# Side-chain substitutions in a minibinder directed at FixJ

A methionine, with its long, flexible, sulfur-bearing side chain, lies among small helical residues and near a strand phenylalanine in FixJ, a LuxR-family two-component response regulator from Pseudomonadota. This surface was the target of a 66-residue helical minibinder, which was altered one substitution at a time. Each variant was made from the best design so far, called the working design, and compared with it. All structures and outcomes came from computational prediction, and none was measured in an experiment.

Target sequence: MSNQAKQIIFVVDDDADVRDSLKWLLESVDLNVTVFETAQRFLDGCPENAQGCILMDVRMPGMSGLSAQNQLAERRIYMPLIMISGHADVDMAVSAMTQGALTFLQKPFSDQALIDIVQQALLQDSARCHQAELISDVRVCYANLTKRERQVFEGVVAGLANQEVADHLGINRKTVEGHRANMMTKMRAGSLSELIQMSVALGLVKSYGQH

Starting binder sequence: MSARRQRALNLFRILEQNGDLDKEALKRGYYEATGNDIDIENEEAYAQITDEEADELIEAMKEALQ

Backbone model:
């Protein structure tokens, strides 16, 4: 479900009254809040593998919220972003949303609207974190395959029949069948469909001349 | 609803609220890009499209600004 106990709402705004007001509001509904007065301090101070969401003002001295948004991926910050502005225009809203912000809020907004958006962001972050954990588990399983089991894995997800894999590897089909069985067990895959999903998660499936 | 589809809905709401959007141009642009129609004012329609279609819808909204 949700891991809200680990999640932090990061409030990034140069206005101390706004930071204090948002912190008070969000803490009143039992959310954990950390505040930053500048975008640069947020980027430098964000915990490794942070979970939660970001409330960020667009206009701040030094680095703007839009500029900070562009740096999130470099910093491996994948939490949902809620952009906030007192003076939003169409171009700012379009820019933020096309770069991946969850939403763009113009001040003033109601306390309930903010809480609803934050809770939506936290659900999205929980789903992201869960998916990342599943991918990590697949990577661990894949790392435990032998060289032959990996080669069989790659052939099978590319759509090769056991004999075709055998021919490619220079071993007999019976041996491929043994490696395939062991590989399926180690990957904890119950079907070819599951195995293909795992290969996509690992980044191993490519399109060859087809689009 | 996925993050990409949610962003498309959120952007539509922002642009519609401000009166910035030529909805007929939006529908045409989306159809030209995807071959599909969409009931852009129906929130449930956004759950029915693919993530790739949501990206095309966002691009169509950019082209439909007035």
């Amino acid at each position: 479900m949700s891991n809200q106990a680990k999640q932090i709402i990061f409030v990034v705004d140069d206005d101390a009254d706004v930071r204090d007001s948002l912190k008070w509001l969000l803490e009143s509904v039992d959310l954990n809040v950390t505040v930053f007065e500048t975008a640069q301090r947020f980027l430098d101070g964000c915990p490794e593998n942070a979970q939660g969401c970001i409330l960020m003002d667009v206009r701040m001295p030094g680095m703007s919220g839009l500029s900070a948004q562009n740096q999130l991926a470099e910093r491996r910050i994948y939490m949902p972003l809620i952009m906030i502005s007192g003076h939003a225009d169409v171009d700012m809203a379009v820019s933020a949303m096309t770069q991946g912000a969850l939403t763009f809020l113009q001040k003033p907004f109601s306390d309930q609207a903010l809480i609803d958006i934050v809770q939506q962001a936290l659900l999205q972050d929980s789903a992201r974190c869960h998916q990342a954990e599943l991918i990590s588990d697949v990577r661990v399983c894949y790392a435990n395959l032998t060289k032959r089991e990996r080669q069989v894995f790659e052939g099978v997800v590319a759509g090769l029949a056991n004999q075709e894999v055998a021919d490619h590897l220079g071993i007999n089909r019976k041996t491929v069948e043994g490696h395939r069985a062991n590989m399926m067990t180690k990957m904890r895959a119950g079907s070819l469909s599951e195995l293909i999903q795992m290969s996509v998660a690992l980044g191993l499936v490519k399109s060859y001349g087809q689009h | 609803m996925s993050a990409r589809r949610q962003r498309a809905l959120n952007l539509f709401r922002i642009l519609e609220q401000n009166g910035d959007l030529d909805k007929e141009a939006l529908k045409r642009g989306y159809y030209e890009a995807t071959g599909n129609d969409i009931d852009i004012e129906n929130e449930e329609a956004y759950a029915q499209i693919t993530d790739e279609e949501a990206d095309e819808l966002i691009e169509a909204m950019k082209e439909a600004l007035q």

In the starting model, binder helix 1 supplied most of the interface. Its Gln6 met target Gln120, Arg7 lay against target Met97 and the stretch from Gly100 to Leu102, and Asn10 hydrogen-bonded to the target backbone at Leu102 beside Thr103. Further along, Leu11 touched target Val94 and Met97, and Ile14 touched target Phe104. Outside this helix, binder Asp20, Lys62 and Leu65 between them covered target Val90 and Val94.

## 1. N18L

The substitution N18L, in binder helix 1, strengthened the modelled interaction. Asn18 had made no persistent contact with the target, whereas leucine rested against target Val90. Replacing a polar amide with a hydrocarbon probably gave that valine a compatible partner and extended the nonpolar face of the helix. Leu18 was carried into the working design.

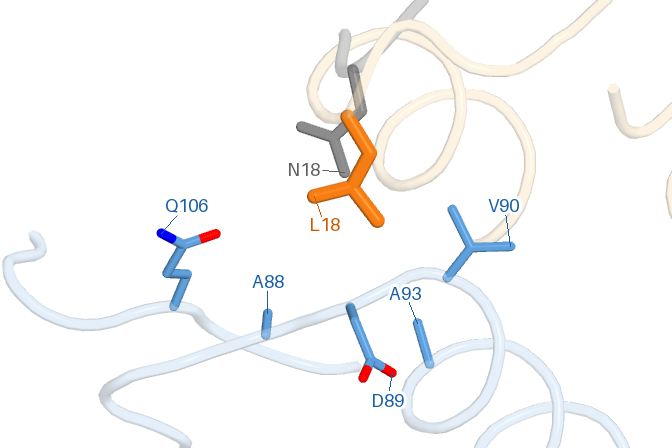
The N18L substitution, with the old side chain in gray, the new one in orange, and target residues including Ala88, Val90 and Ala93 in blue. Throughout, dashed lines are the polar contacts of just the one model drawn; some don't hold up in repeat predictions, and the text doesn't count them.

## 2. N10I

N10I, also in helix 1, was expected to hurt. Asn10 had hydrogen-bonded to the backbone of target Leu102 and touched Thr103, while isoleucine met target Met97 instead. Elsewhere, binder Leu15 gained contact with target Val94, but binder Arg7 and Lys62 lost target Gly100 and Thr98, respectively. An isoleucine side chain cannot form hydrogen bonds, and the new nonpolar contacts apparently did not make up the loss. Asn10 was retained.

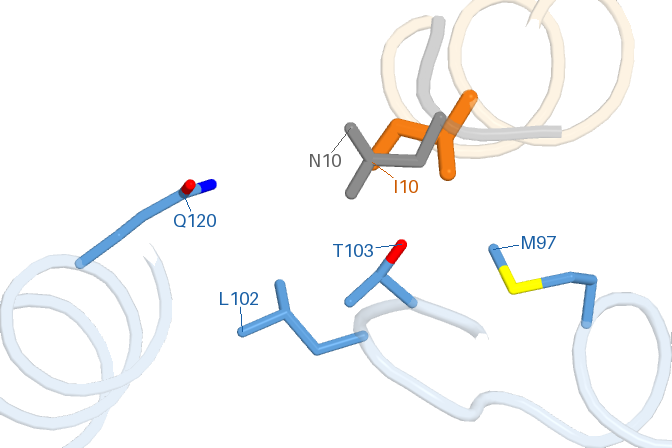
N10I beside target Met97, Leu102, Thr103 and Gln120.

## 3. R7M

With R7M, the modelled interaction became much weaker. From helix 1, Arg7 had reached target Met97, Gly100 and Ala101, but the methionine variant could not be placed reliably on the target. Arginine may suit this spot because its polar tip can engage the backbone carbonyls exposed where a helix ends, which methionine cannot do. The substitution was discarded.

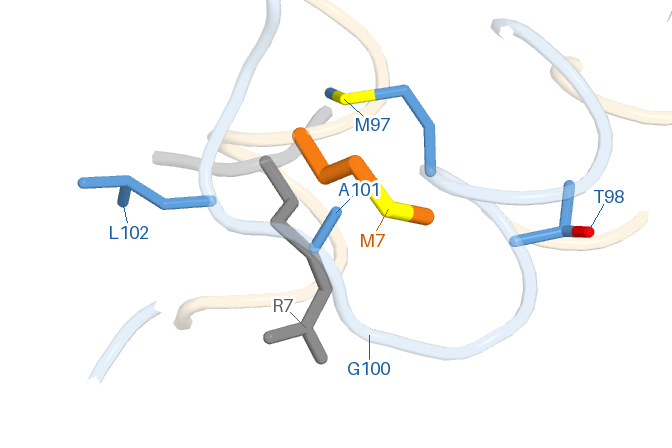
R7M with target Met97, Gly100, Ala101 and Leu102.

## 4. I14Q

The helix 1 substitution I14Q was expected to hurt severely. Ile14 had been seated against target Met97 and Phe104, and with glutamine there was no dependable model of the complex from which to read new contacts. A likely cause was the cost of taking an amide out of water and setting it between nonpolar side chains. The working design kept Ile14.

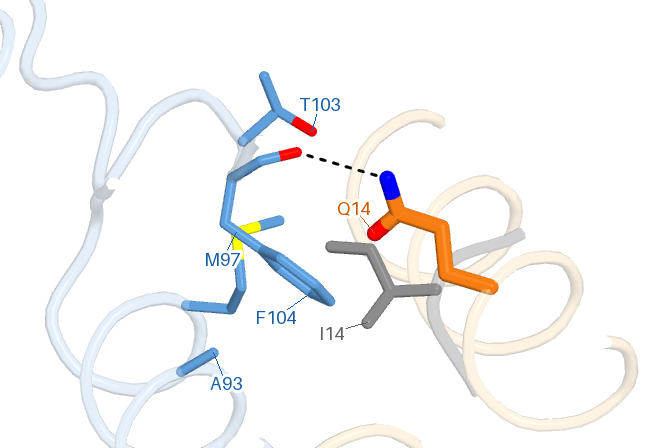
I14Q among target Ala93, Met97, Thr103 and Phe104.

## 5. I58F

In binder helix 4, I58F made the modelled interaction much stronger. Ile58 had only grazed target Thr98, whereas phenylalanine lay against both Met97 and Thr98. The longer, broader side chain probably filled space that isoleucine had left open, and aromatic rings generally pair well with methionine. Although binder Lys62 lost its own contact with target Thr98, Phe58 joined Leu18 in the working design.

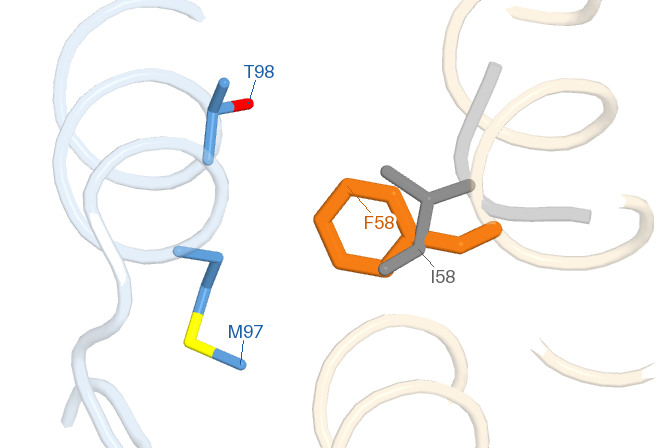
I58F opposite target Met97 and Thr98.

## 6. I14F

I14F weakened the modelled interaction greatly. The ring kept the contact that Ile14 had made with target Phe104, but exchanged target Met97 for Ala93. One helical turn away, binder Leu18 also parted from target Val90. This suggested that the ring was too bulky to fit without disturbing its neighbours, and the variant was set aside.

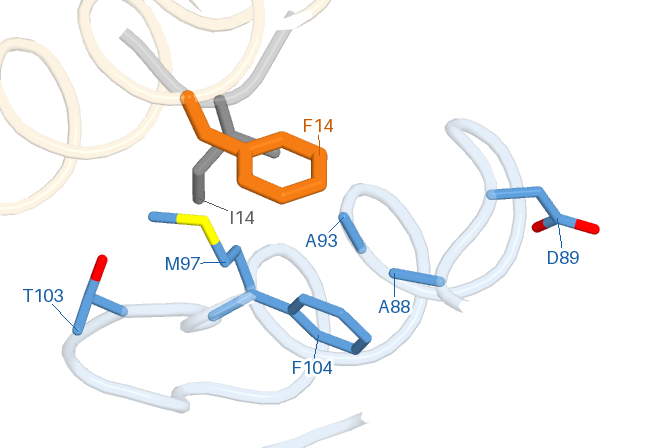
I14F with nearby target residues, including Ala93, Met97 and Phe104.

## 7. R5Q

R5Q, near the start of helix 1, left the modelled interaction essentially unchanged. Neither arginine nor glutamine made a lasting contact with the target, which was consistent with the positive charge here contributing little to the interface. Arg5 remained in place.

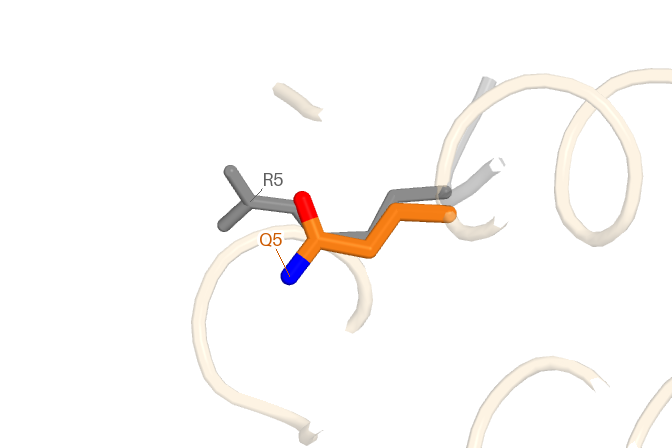
R5Q, with no target residue close enough to be drawn.

## 8. F58A

F58A was expected to hurt considerably. The contacts of Phe58 with target Met97 and Thr98 disappeared when the side chain was cut back to a methyl group. Binder Arg7 picked up target Ala101, but this evidently did not compensate. The result supported a direct contribution from the ring, which was kept.

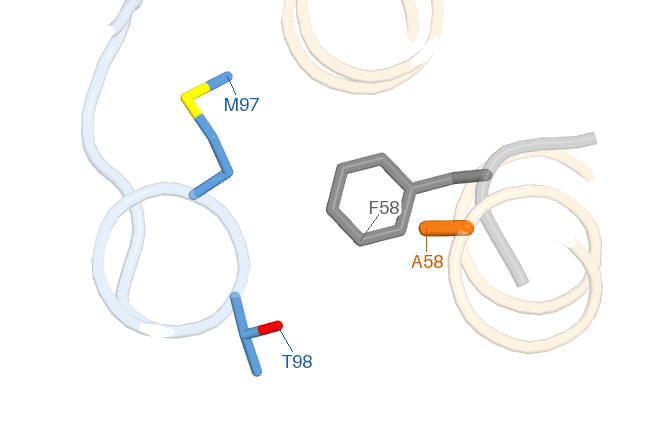
F58A beside target Met97 and Thr98.

## 9. Q6N

The helix 1 substitution Q6N was expected neither to help nor to hurt. Gln6 had both hydrogen-bonded to target Gln120 and rested against it. Asparagine, shorter by one methylene, preserved the hydrogen bond without the additional packing. Either amide therefore seemed adequate at this polar part of the site, and the working design continued with Gln6.

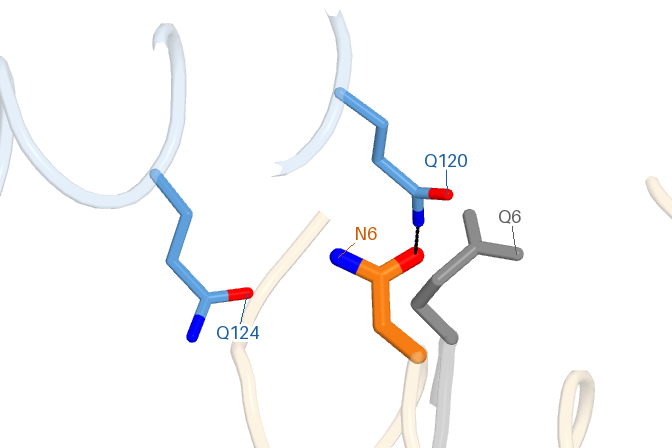
Q6N near target Gln120 and Gln124.

## 10. L18I

After L18I, the modelled interaction was about as strong as before. Like leucine, isoleucine touched target Val90, and it also reached Ala88, while binder Asp20 lost its contact with target Val90. These small changes may have offset one another. Position 18 appeared to accept either branching pattern, and leucine was retained.

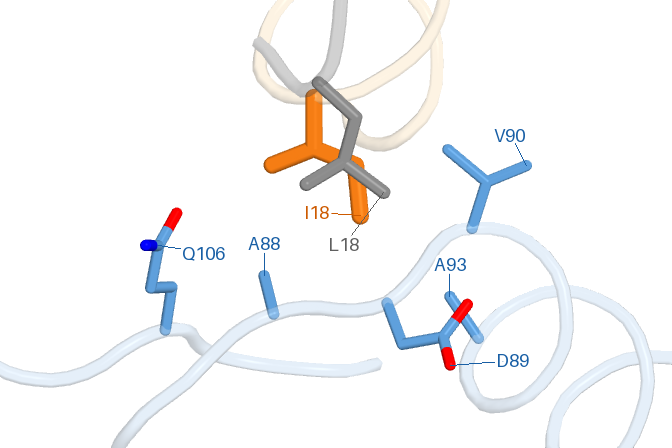
L18I with target residues including Ala88, Asp89 and Val90.

## 11. F58L

A much weaker modelled interaction followed F58L. Although leucine is hydrophobic, it maintained no contact with the target where phenylalanine had covered Met97 and Thr98. Nonpolar character alone thus seemed insufficient, probably because the side chain also had to span the distance from helix 4 to the target. Phe58 stayed.

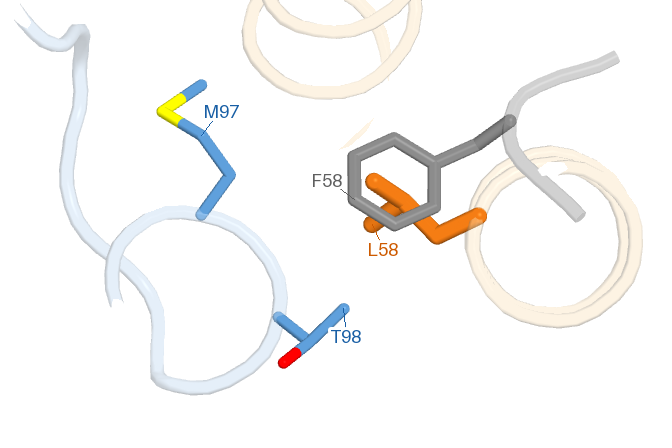
F58L opposite target Met97 and Thr98.

## 12. L18N

L18N, which restored the starting residue, was expected to hurt substantially. Asparagine now touched target Val90, as leucine had, and binder Asn10 gained a hydrogen bond to target Gln120, so the contacts alone did not explain the loss. Presumably an amide was a poor partner for valine even when close to it, in keeping with the better results for both leucine and isoleucine. The reversion was not adopted.

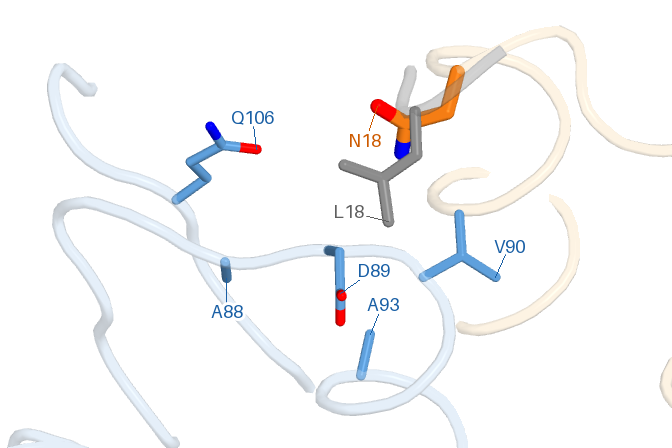
L18N near target Ala88, Val90, Ala93 and Gln106.

## 13. D20E

D20E, in the loop after binder helix 1, made no appreciable difference to the modelled interaction. Aspartate and glutamate both lay against target Val90. The extra methylene lengthened the side chain but left a negative charge near the same nonpolar residue, which may explain why the two behaved alike. The working design was unchanged.

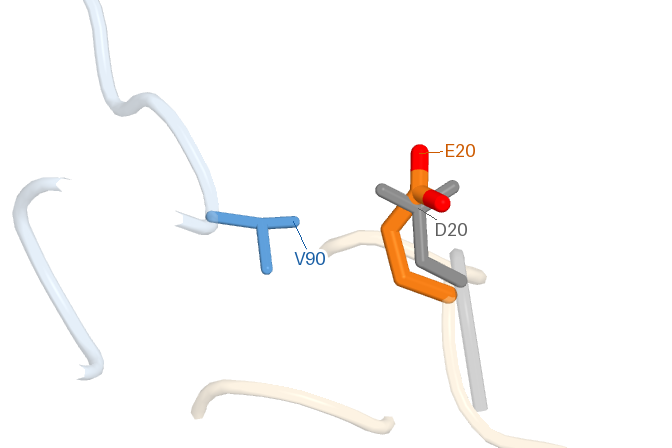
D20E beside target Val90.

## 14. K62W

In helix 4, K62W sharply weakened the modelled interaction. Lys62 had leaned against target Val94, whereas the tryptophan variant yielded no trustworthy arrangement of the two proteins. Lysine can offer its flexible hydrocarbon stem to a valine while leaving its charge in water, and a large, rigid indole may not have fitted the same space. Lys62 was kept.

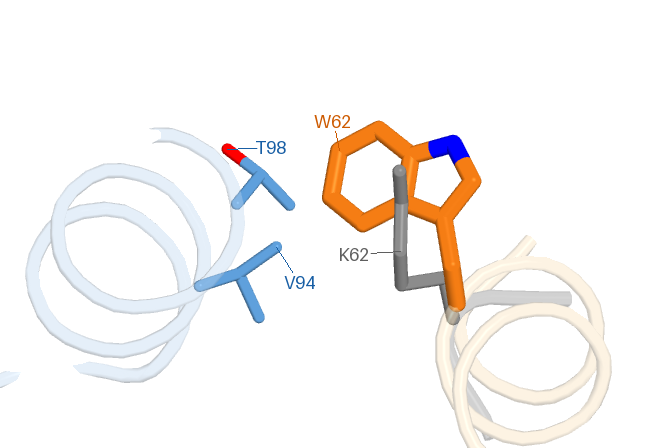
K62W with target Val94 and Thr98.

## 15. L11I

L11I was expected to hurt a great deal. Leu11, in helix 1, had been in contact with target Met97, and with isoleucine the position of the binder on the target became uncertain. Because the two residues are isomers, shape was the likelier cause than size or polarity: branching next to the backbone may have crowded the helix or its contact with the methionine. Leucine remained.

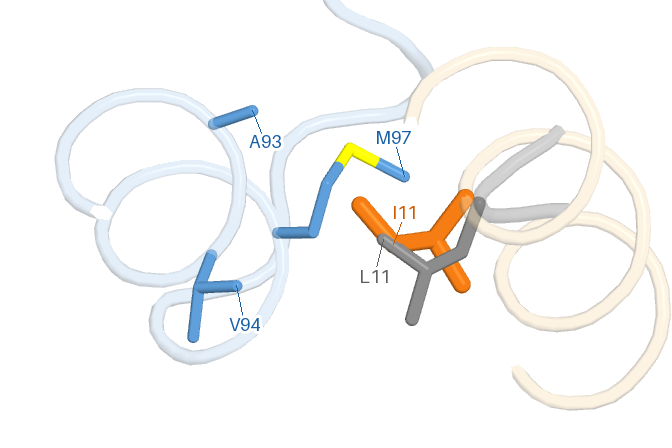
L11I beside target Ala93, Val94 and Met97.

## 16. F58M

The modelled interaction became weaker with F58M. Methionine still reached target Met97 but lost the contact that phenylalanine had made with Thr98. The penalty was smaller than for alanine or leucine, neither of which had held on to the target. A long, flexible chain therefore seemed to replace part of the ring's coverage, and Phe58 was again retained.

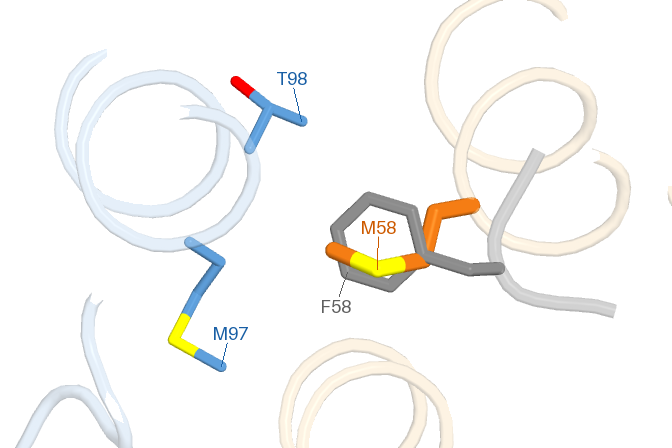
F58M with target Met97 and Thr98.

## 17. I14L

I14L left the modelled interaction far weaker. Like phenylalanine at this position, leucine kept target Phe104 but touched Ala93 in place of Met97. A new hydrogen bond from binder Asn10 to target Gln120 did not rescue the variant. Since leucine is no larger than isoleucine, the shared fault was probably a shape that failed to bridge target Met97 and Phe104. Ile14 was preserved.

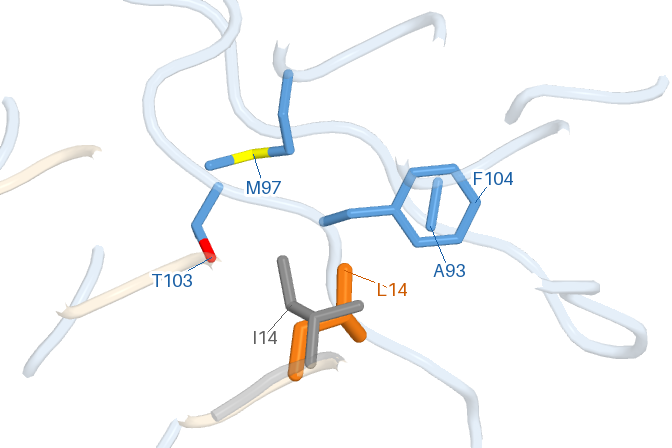
I14L among target Ala93, Met97, Thr103 and Phe104.

## 18. D20A

The loop substitution D20A was expected to help. Alanine touched target Val90 just as aspartate had, so no new contact accounted for the gain. Given that glutamate had changed little, removal of the carboxylate was a plausible explanation, since a methyl group can sit against valine without the cost of partly burying a charge. Ala20 entered the working design.

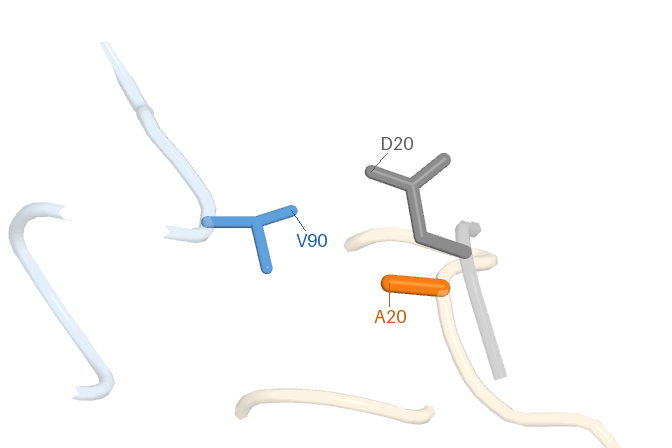
D20A next to target Val90.

## The final design and the preferences of the site

The best design combined N18L, I58F and D20A. Its modelled interaction was much stronger than that of the starting binder, and its interface was predicted with confidence.

Final binder sequence: MSARRQRALNLFRILEQLGALDKEALKRGYYEATGNDIDIENEEAYAQITDEEADELFEAMKEALQ

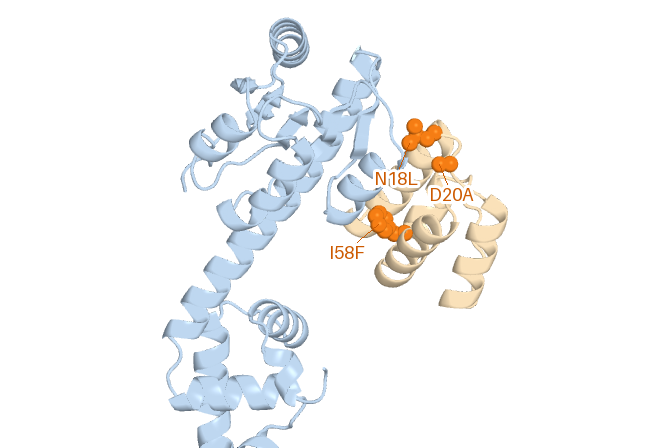
The whole final complex, with the target in pale blue, the binder in pale orange, and the side chains introduced by N18L, D20A and I58F as orange spheres.

The predictions favoured a binder that surrounded target Met97 with closely fitted nonpolar side chains. Binder Leu11 met this methionine, Ile14 bridged it to target Thr103 and Phe104, and Phe58 covered it together with target Thr98. Shape appeared decisive, as even an exchange between leucine and isoleucine was expected to hurt greatly at positions 11 and 14. Position 58 did best with an aromatic ring, for which methionine was only a partial substitute.

Beside this core, the predictions favoured keeping polar side chains. In the final model, binder Arg7 hydrogen-bonded to the backbone of target Met97, and binder Asn10 to target Gln120 and the backbone of Leu102. Binder position 6 accepted either amide, and flexible Lys62 was preferred to tryptophan against target Val94. Around target Val90, the preference was for hydrocarbon: leucine or isoleucine at binder position 18 and alanine at position 20. On this computed evidence, the changes to avoid were amide or acidic side chains against target Val90, nonpolar replacements for binder Arg7 and Asn10, a bulky ring at position 62, a shorter side chain at position 58, and the reshaping of Leu11 or Ile14.